Designing a minibinder against a family 13 glycoside hydrolase

The target is a bacterial protein of glycoside hydrolase family 13, or possibly one domain of it.

Target sequence: MDKLQLNGNGKGRYSAKSMAKPINFLCIAPEAQEVCVIGDFNEWNGNSHAMNRQFDGSWSTQIDLPHGHHRYQFLIDGKPSLDPSANGVVRNEQNQRVSLIAVS

Starting binder: SLSLEMQEKVMEARREQNRAGLKVLREGGSEDDIKEAFKRVIEKIAENEEEKRILEEYYGRHAELFIRLLIMNYEEEQQ

A model of the two together, with the target as the first chain:
């Protein structure tokens, strides 16, 4: 197990895309059939970033994210879920709570 | 490194813990009640001390996150 991060880890390159860092996302949803992560980075598209199921009931994926703040949430079988590991919680334009990650 | 049979038991334990934790929350229980329920699931599923040790190890890897997620999602559903 990564000793320090449930999400957030990064490396980048010197183009606009290379300034992005690989960030790890982890969700524990042992009874879910599908989990994905949606956010600013994929225009909140539920079909874009499916997470990979592990045998211990966790779900993970890695997304390259540029420096800055990113709003996101998990969809667990289509139902929104906050990430307890996030740096914060903010409200979106529909006054719904979403998770916030800071990528430095 | 785990056998497929043991991997299936780890997943079974996680699923049962999820159900037990939600039941505790629906009944008005506390985080400590969730932790106790999780312990009882491991004891129920383990067939011997070696299995219990393995299930406790995998439970421990993400226990805090798992419980926080259960509580957060439950509270969101109540709003």
């Amino acid at each position: 197990m990564d000793k320090l991060q449930l999400n957030g880890n990064g490396k980048g390159r010197y183009s606009a895309k290379s300034m992005a860092k690989p960030i790890n996302f982890l969700c524990i949803a042992p009874e879910a059939q599908e989990v994905c992560v949606i956010g600013d980075f994929n225009e909140w598209n539920g079909n874009s970033h499916a997470m990979n199921r592990q045998f211990d009931g966790s779900w993970s994926t890695q997304i390259d994210l540029p420096h800055g703040h990113h709003r996101y949430q998990f969809l667990i079988d289509g139902k929104p879920s906050l990430d307890p590991s996030a740096n914060g919680v903010v409200r979106n334009e529909q006054n719904q709570r979403v998770s916030l990650i800071a990528v430095s | 490194s785990l056998s497929l049979e043991m991997q299936e038991k780890v997943m079974e334990a996680r699923r049962e813990q999820n159900r037990a934790g939600l039941k505790v929350l629906r009944e008005g229980g506390s985080e400590d009640d969730i932790k106790e329920a999780f312990k009882r699931v491991i004891e129920k599923i383990a067939e011997n001390e070696e299995e219990k040790r393995i299930l406790e190890e995998y439970y421990g890897r993400h226990a805090e996150l798992f419980i926080r997620l259960l509580i957060m999602n439950y509270e969101e559903e109540q709003q």

Nothing here is measured in a lab: every structure and every outcome is a computed prediction.

The first design mutates K to R at position 35, and predicted binding goes down. Neither side chain, on the binder's second helix, keeps in touch with the target, so the contacts don't explain the loss. The starting binder remains the working design, the best so far and the base for the next mutation.

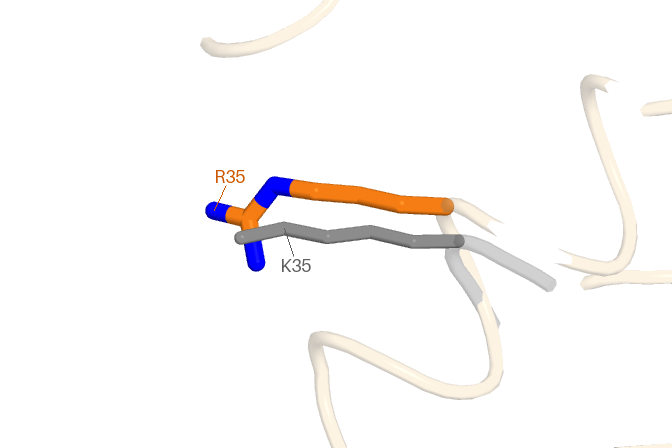
K to R at position 35, old side chain in gray and new in orange, with no target residue (blue in other close-ups) near enough to draw. Each close-up shows one of several predicted models, with close polar atoms joined by dashes; some don't hold up in repeat predictions, and the text doesn't count them.

The binder is changed from H to R at position 62, and what follows is a large loss of predicted binding. The histidine, on the third helix, rests against the target's L26 and I28. With arginine, the binder cannot be placed reliably, perhaps because a long, charged side chain suits that greasy surface poorly. H62 stays.

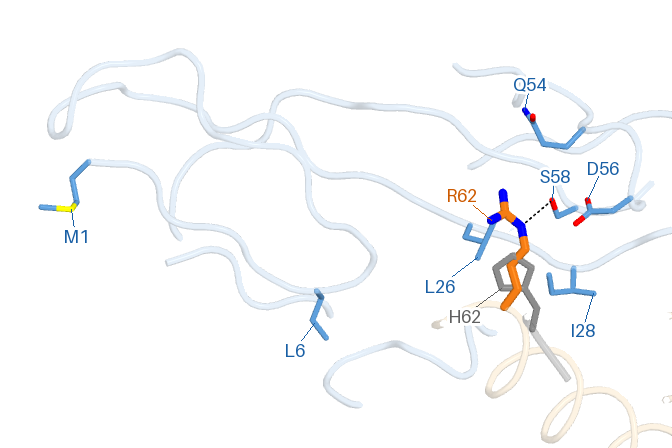
H to R at position 62, with target residues including L26, I28 and D56.

If Y becomes M at position 58, binding is expected to weaken greatly. Both residues reach from the third helix to the target's F55, and the binder's R14 even gains a contact with the target's G57. A flat aromatic ring probably supports F55 better than a flexible chain, and the tyrosine is kept.

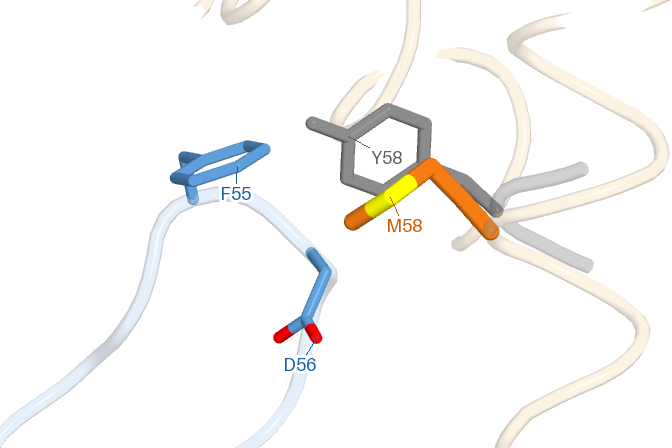
Y to M at position 58, with the target's F55 and D56.

For R to E at position 19, the binding prediction points downward. This first-helix arginine forms a salt bridge with the target's E31. Glutamate puts two negative charges together instead, and the binder's N18 also loses its hydrogen bond to E31. Repulsion is the likely cause, and the mutation is dropped.

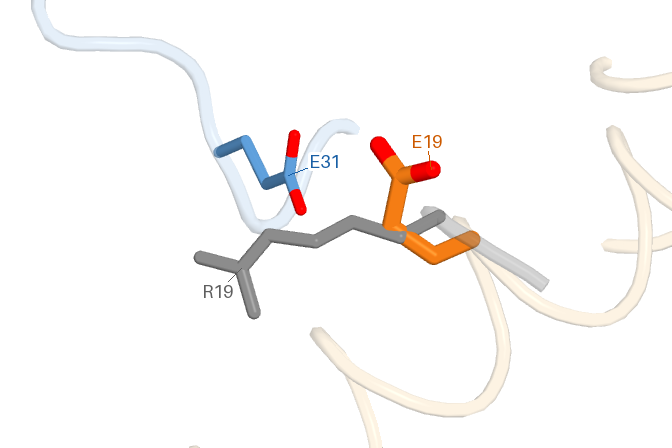
R to E at position 19, with the target's E31.

Changing L to M at position 65 brings a steep fall in modelled binding. From the third helix, leucine touches the target's L26, I28 and P84, while methionine misses P84. Both are hydrophobic, so leucine's branched shape seems to matter, and it stays.

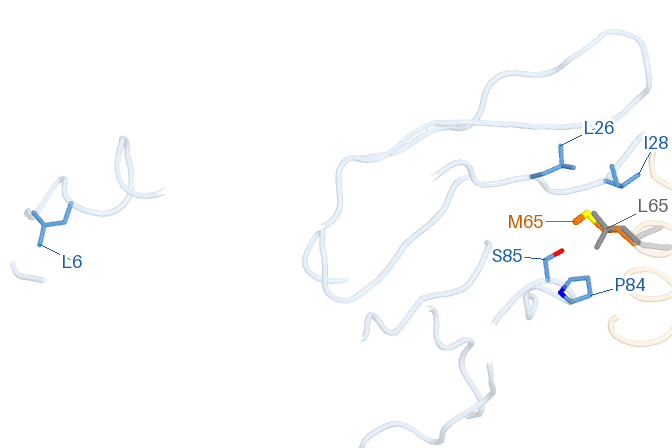
L to M at position 65, with target residues including L26, I28 and P84.

If L is replaced by F at position 69, binding is predicted to improve greatly. The ring, also on the third helix, keeps leucine's contacts with the target's I28 and P84 and adds C27 and F74. It appears to fill hydrophobic space that leucine leaves open. This becomes the working design.

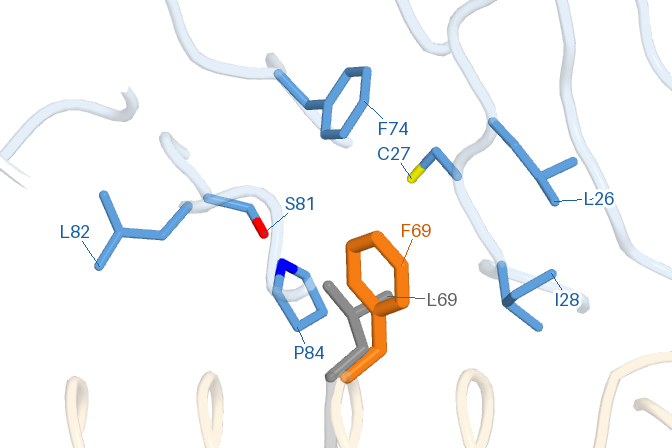
L to F at position 69, with target residues including C27, I28, F74 and P84.

With R to A at position 14, predicted binding moves up. The first-helix arginine lies against the target's P30 and D56 and hydrogen bonds to the D56 backbone, whereas alanine touches only P30. Lost contacts don't explain a gain, though a small, helix-friendly residue may let its neighbors settle better. The working design now carries A14 and F69.

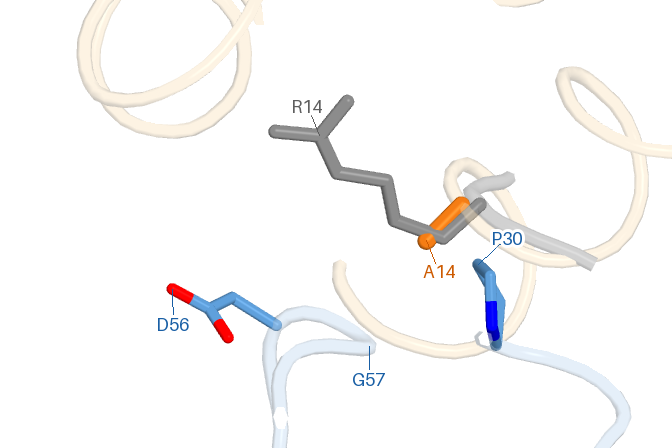
R to A at position 14, with the target's P30, D56 and G57.

The next design changes N to H at position 18, with no net effect on predicted binding. Either first-helix residue touches the target's P30 and E31 and hydrogen bonds to E31, so histidine seems to do the same job. N18 is retained.

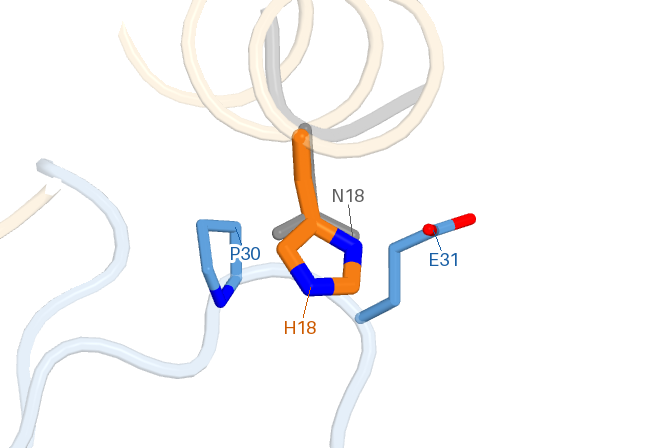
N to H at position 18, with the target's P30 and E31.

If G gives way to E at position 60, computed binding stays about the same. This third-helix site has no lasting target contact in either form. The binder's H62 gains a hydrogen bond to the target's D56 without evident benefit, and the working design is unchanged.

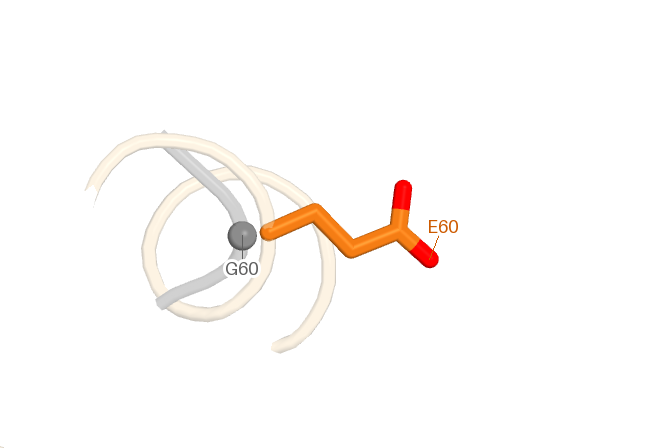
G to E at position 60, with no target residue near enough to draw.

K to R at position 35 returns on the updated working design, and predicted binding holds level. Again neither residue engages the target, and lysine stays. The earlier loss evidently doesn't carry over to every background.

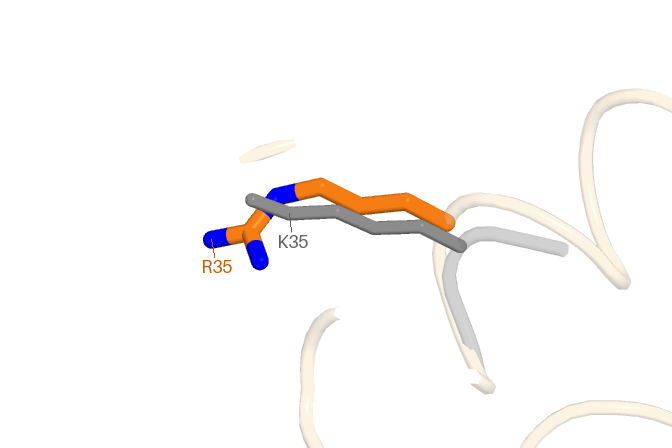
K to R at position 35, with no target residue in drawing range.

Mutating H to L at position 62 leaves modelled binding much as it is. Histidine now touches just the target's I28, and leucine touches I28 and D56. Given the earlier arginine result, the site may prefer a moderately sized, uncharged residue. H62 is carried on.

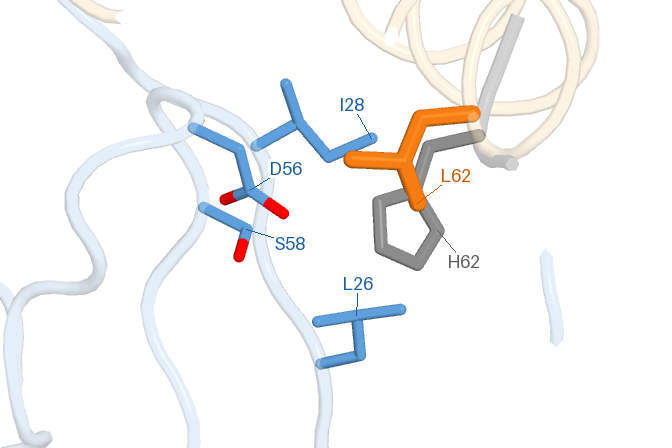
H to L at position 62, with the target's L26, I28, D56 and S58.

If F reverts to L at position 69, binding is expected to weaken. The contacts with the target's C27 and F74 vanish, supporting the idea that the ring fills useful space. The binder's M11 also leaves the target's R53, while its H62 gains a hydrogen bond to the target's D56. F69 stays.

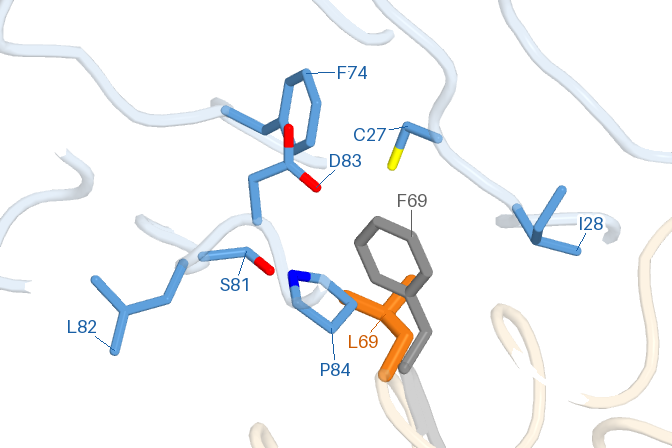
F to L at position 69, with target residues including C27, I28, F74 and P84.

For R to F at position 15, predicted binding heads sharply down. The first-helix arginine touches the target's P30 and E31 and hydrogen bonds to the P30 backbone, despite lying near the target's positive R53. With phenylalanine, the binder docks differently, the ring landing on the target's L82 and P84. The original site may not accommodate it, and the design is set aside.

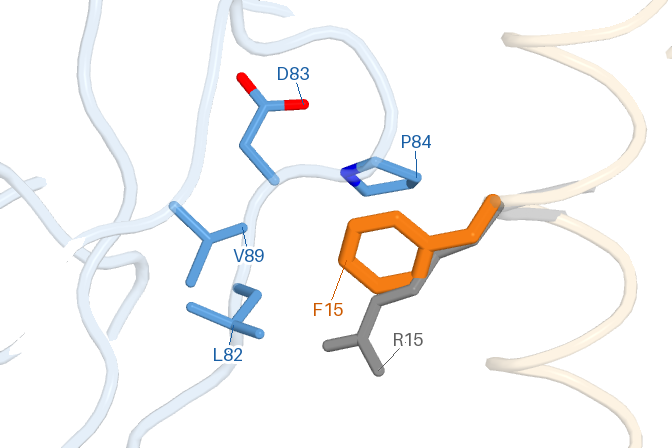
R to F at position 15, the old binder overlaid on the new pose, with the target's L82, D83, P84 and V89.

The binder is instead changed from R to V at position 15, and predicted binding is about the same. Valine still touches the target's P30 and E31. It gives up the hydrogen bond but removes the like charge near the target's R53, effects that may cancel. Arginine looks dispensable, though it remains in the working design.

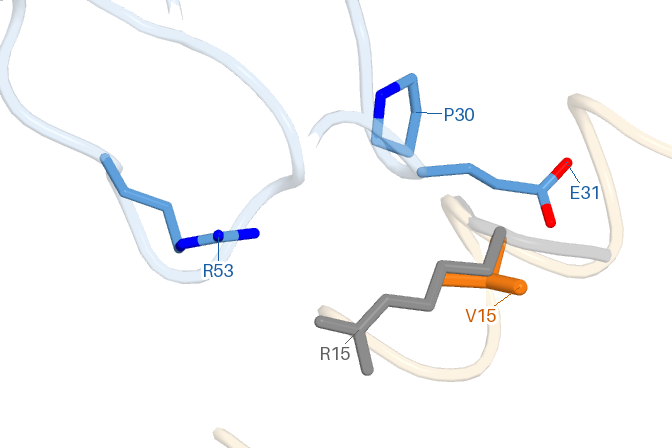
R to V at position 15, with the target's P30, E31 and R53.

If M is swapped for S at position 72, modelled binding weakens greatly. Methionine reaches from the third helix to the target's L82 and P84, while small, polar serine holds no contact. The binder shifts, and its R15 and N18 lose their hydrogen bonds to the target, although its H62 gains one. Methionine looks like a hydrophobic anchor and is kept.

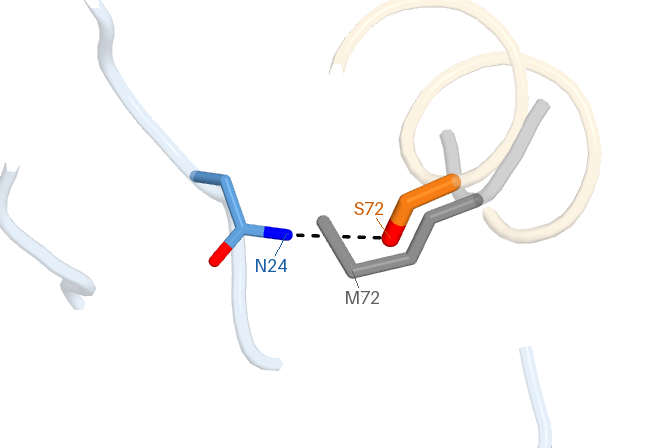
M to S at position 72, the old binder overlaid on the new pose, with the target's N24.

With R to M at position 68, the binding prediction falls a long way. This third-helix arginine rests on the target's P84, and the mutant has no trustworthy placement. That contact alone doesn't explain so large a loss. R68 stays.

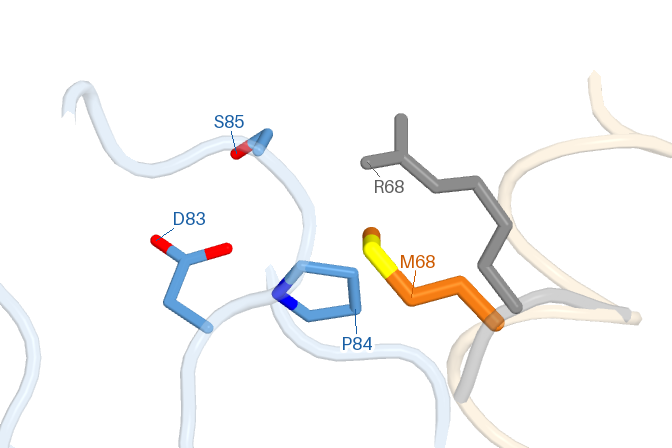
R to M at position 68, the variant overlaid on the earlier pose, with the target's D83, P84 and S85.

Changing M to V at position 11 has no net effect on computed binding. The first-helix methionine touches the target's R53, F55 and G57, and its backbone hydrogen bonds to that of F55. Valine only leans on F55, while the binder's E76 picks up the target's L82. Methionine's extra reach seems optional, but the working design keeps it.

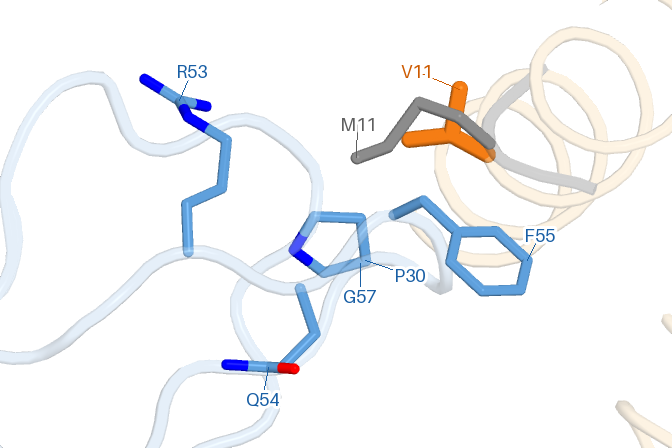
M to V at position 11, with target residues including R53, F55 and G57.

If N becomes I at position 18, binding is predicted to weaken. Isoleucine still touches the target's P30 but loses E31, and a new hydrogen bond from the binder's H62 to the target's D56 doesn't compensate. Since histidine keeps the E31 bond and is tolerated, this site probably needs a donor. N18 stays.

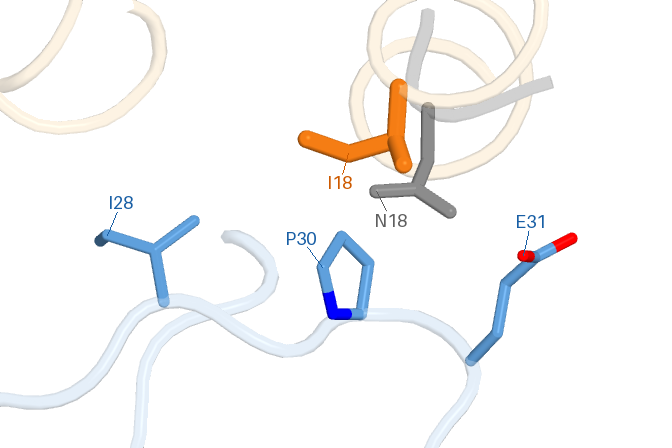
N to I at position 18, with the target's I28, P30 and E31.

For M to Y at position 11, predicted binding drops steeply. The binder adopts another pose, with tyrosine on the target's L82 and P84 rather than around F55. As valine is tolerated, the ring may be too bulky for the original site. The mutation is discarded.

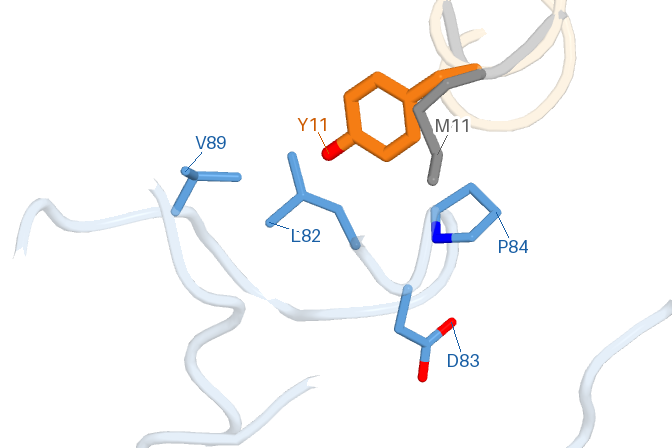
M to Y at position 11, the old binder overlaid on the new pose, with the target's L82, D83, P84 and V89.

The best design overall combines L to F at position 69 with R to A at position 14. Its interface is modelled with confidence, and its predicted binding is far better than the starting binder's.

Final sequence: SLSLEMQEKVMEAAREQNRAGLKVLREGGSEDDIKEAFKRVIEKIAENEEEKRILEEYYGRHAELFIRFLIMNYEEEQQ

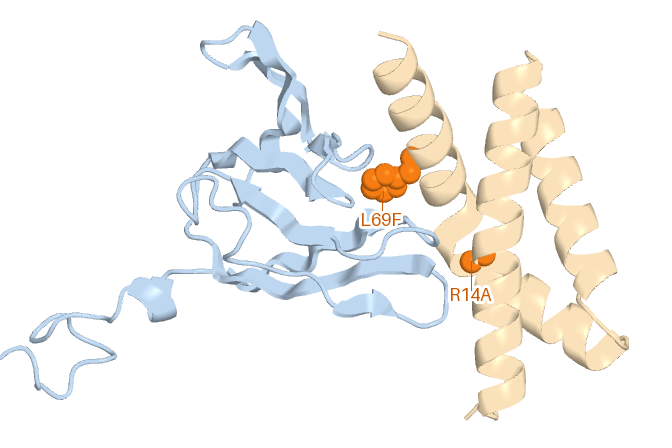
The final complex, target in pale blue and binder in pale orange, with the changed side chains A14 and F69 as orange spheres.

Against this target, the predictions favor a well-fitted hydrophobic face on the binder's third helix. That means phenylalanine at 69 for the target's C27, I28, F74 and P84, leucine at 65 for its L26, I28 and P84, methionine at 72 for its L82 and P84, and tyrosine at 58 for its F55. Position 62 accepts histidine or leucine, and arginine is favored at 68 for unclear reasons. On the first helix, they favor a small alanine at 14, with a hydrogen bond donor at 18 and a positive charge at 19 facing the target's E31. They argue against aromatic rings at 11 and 15, where valine is tolerated, and against a negative charge at 19, arginine at 62, a small polar residue at 72, and methionine as a stand-in at 58, 65 or 68.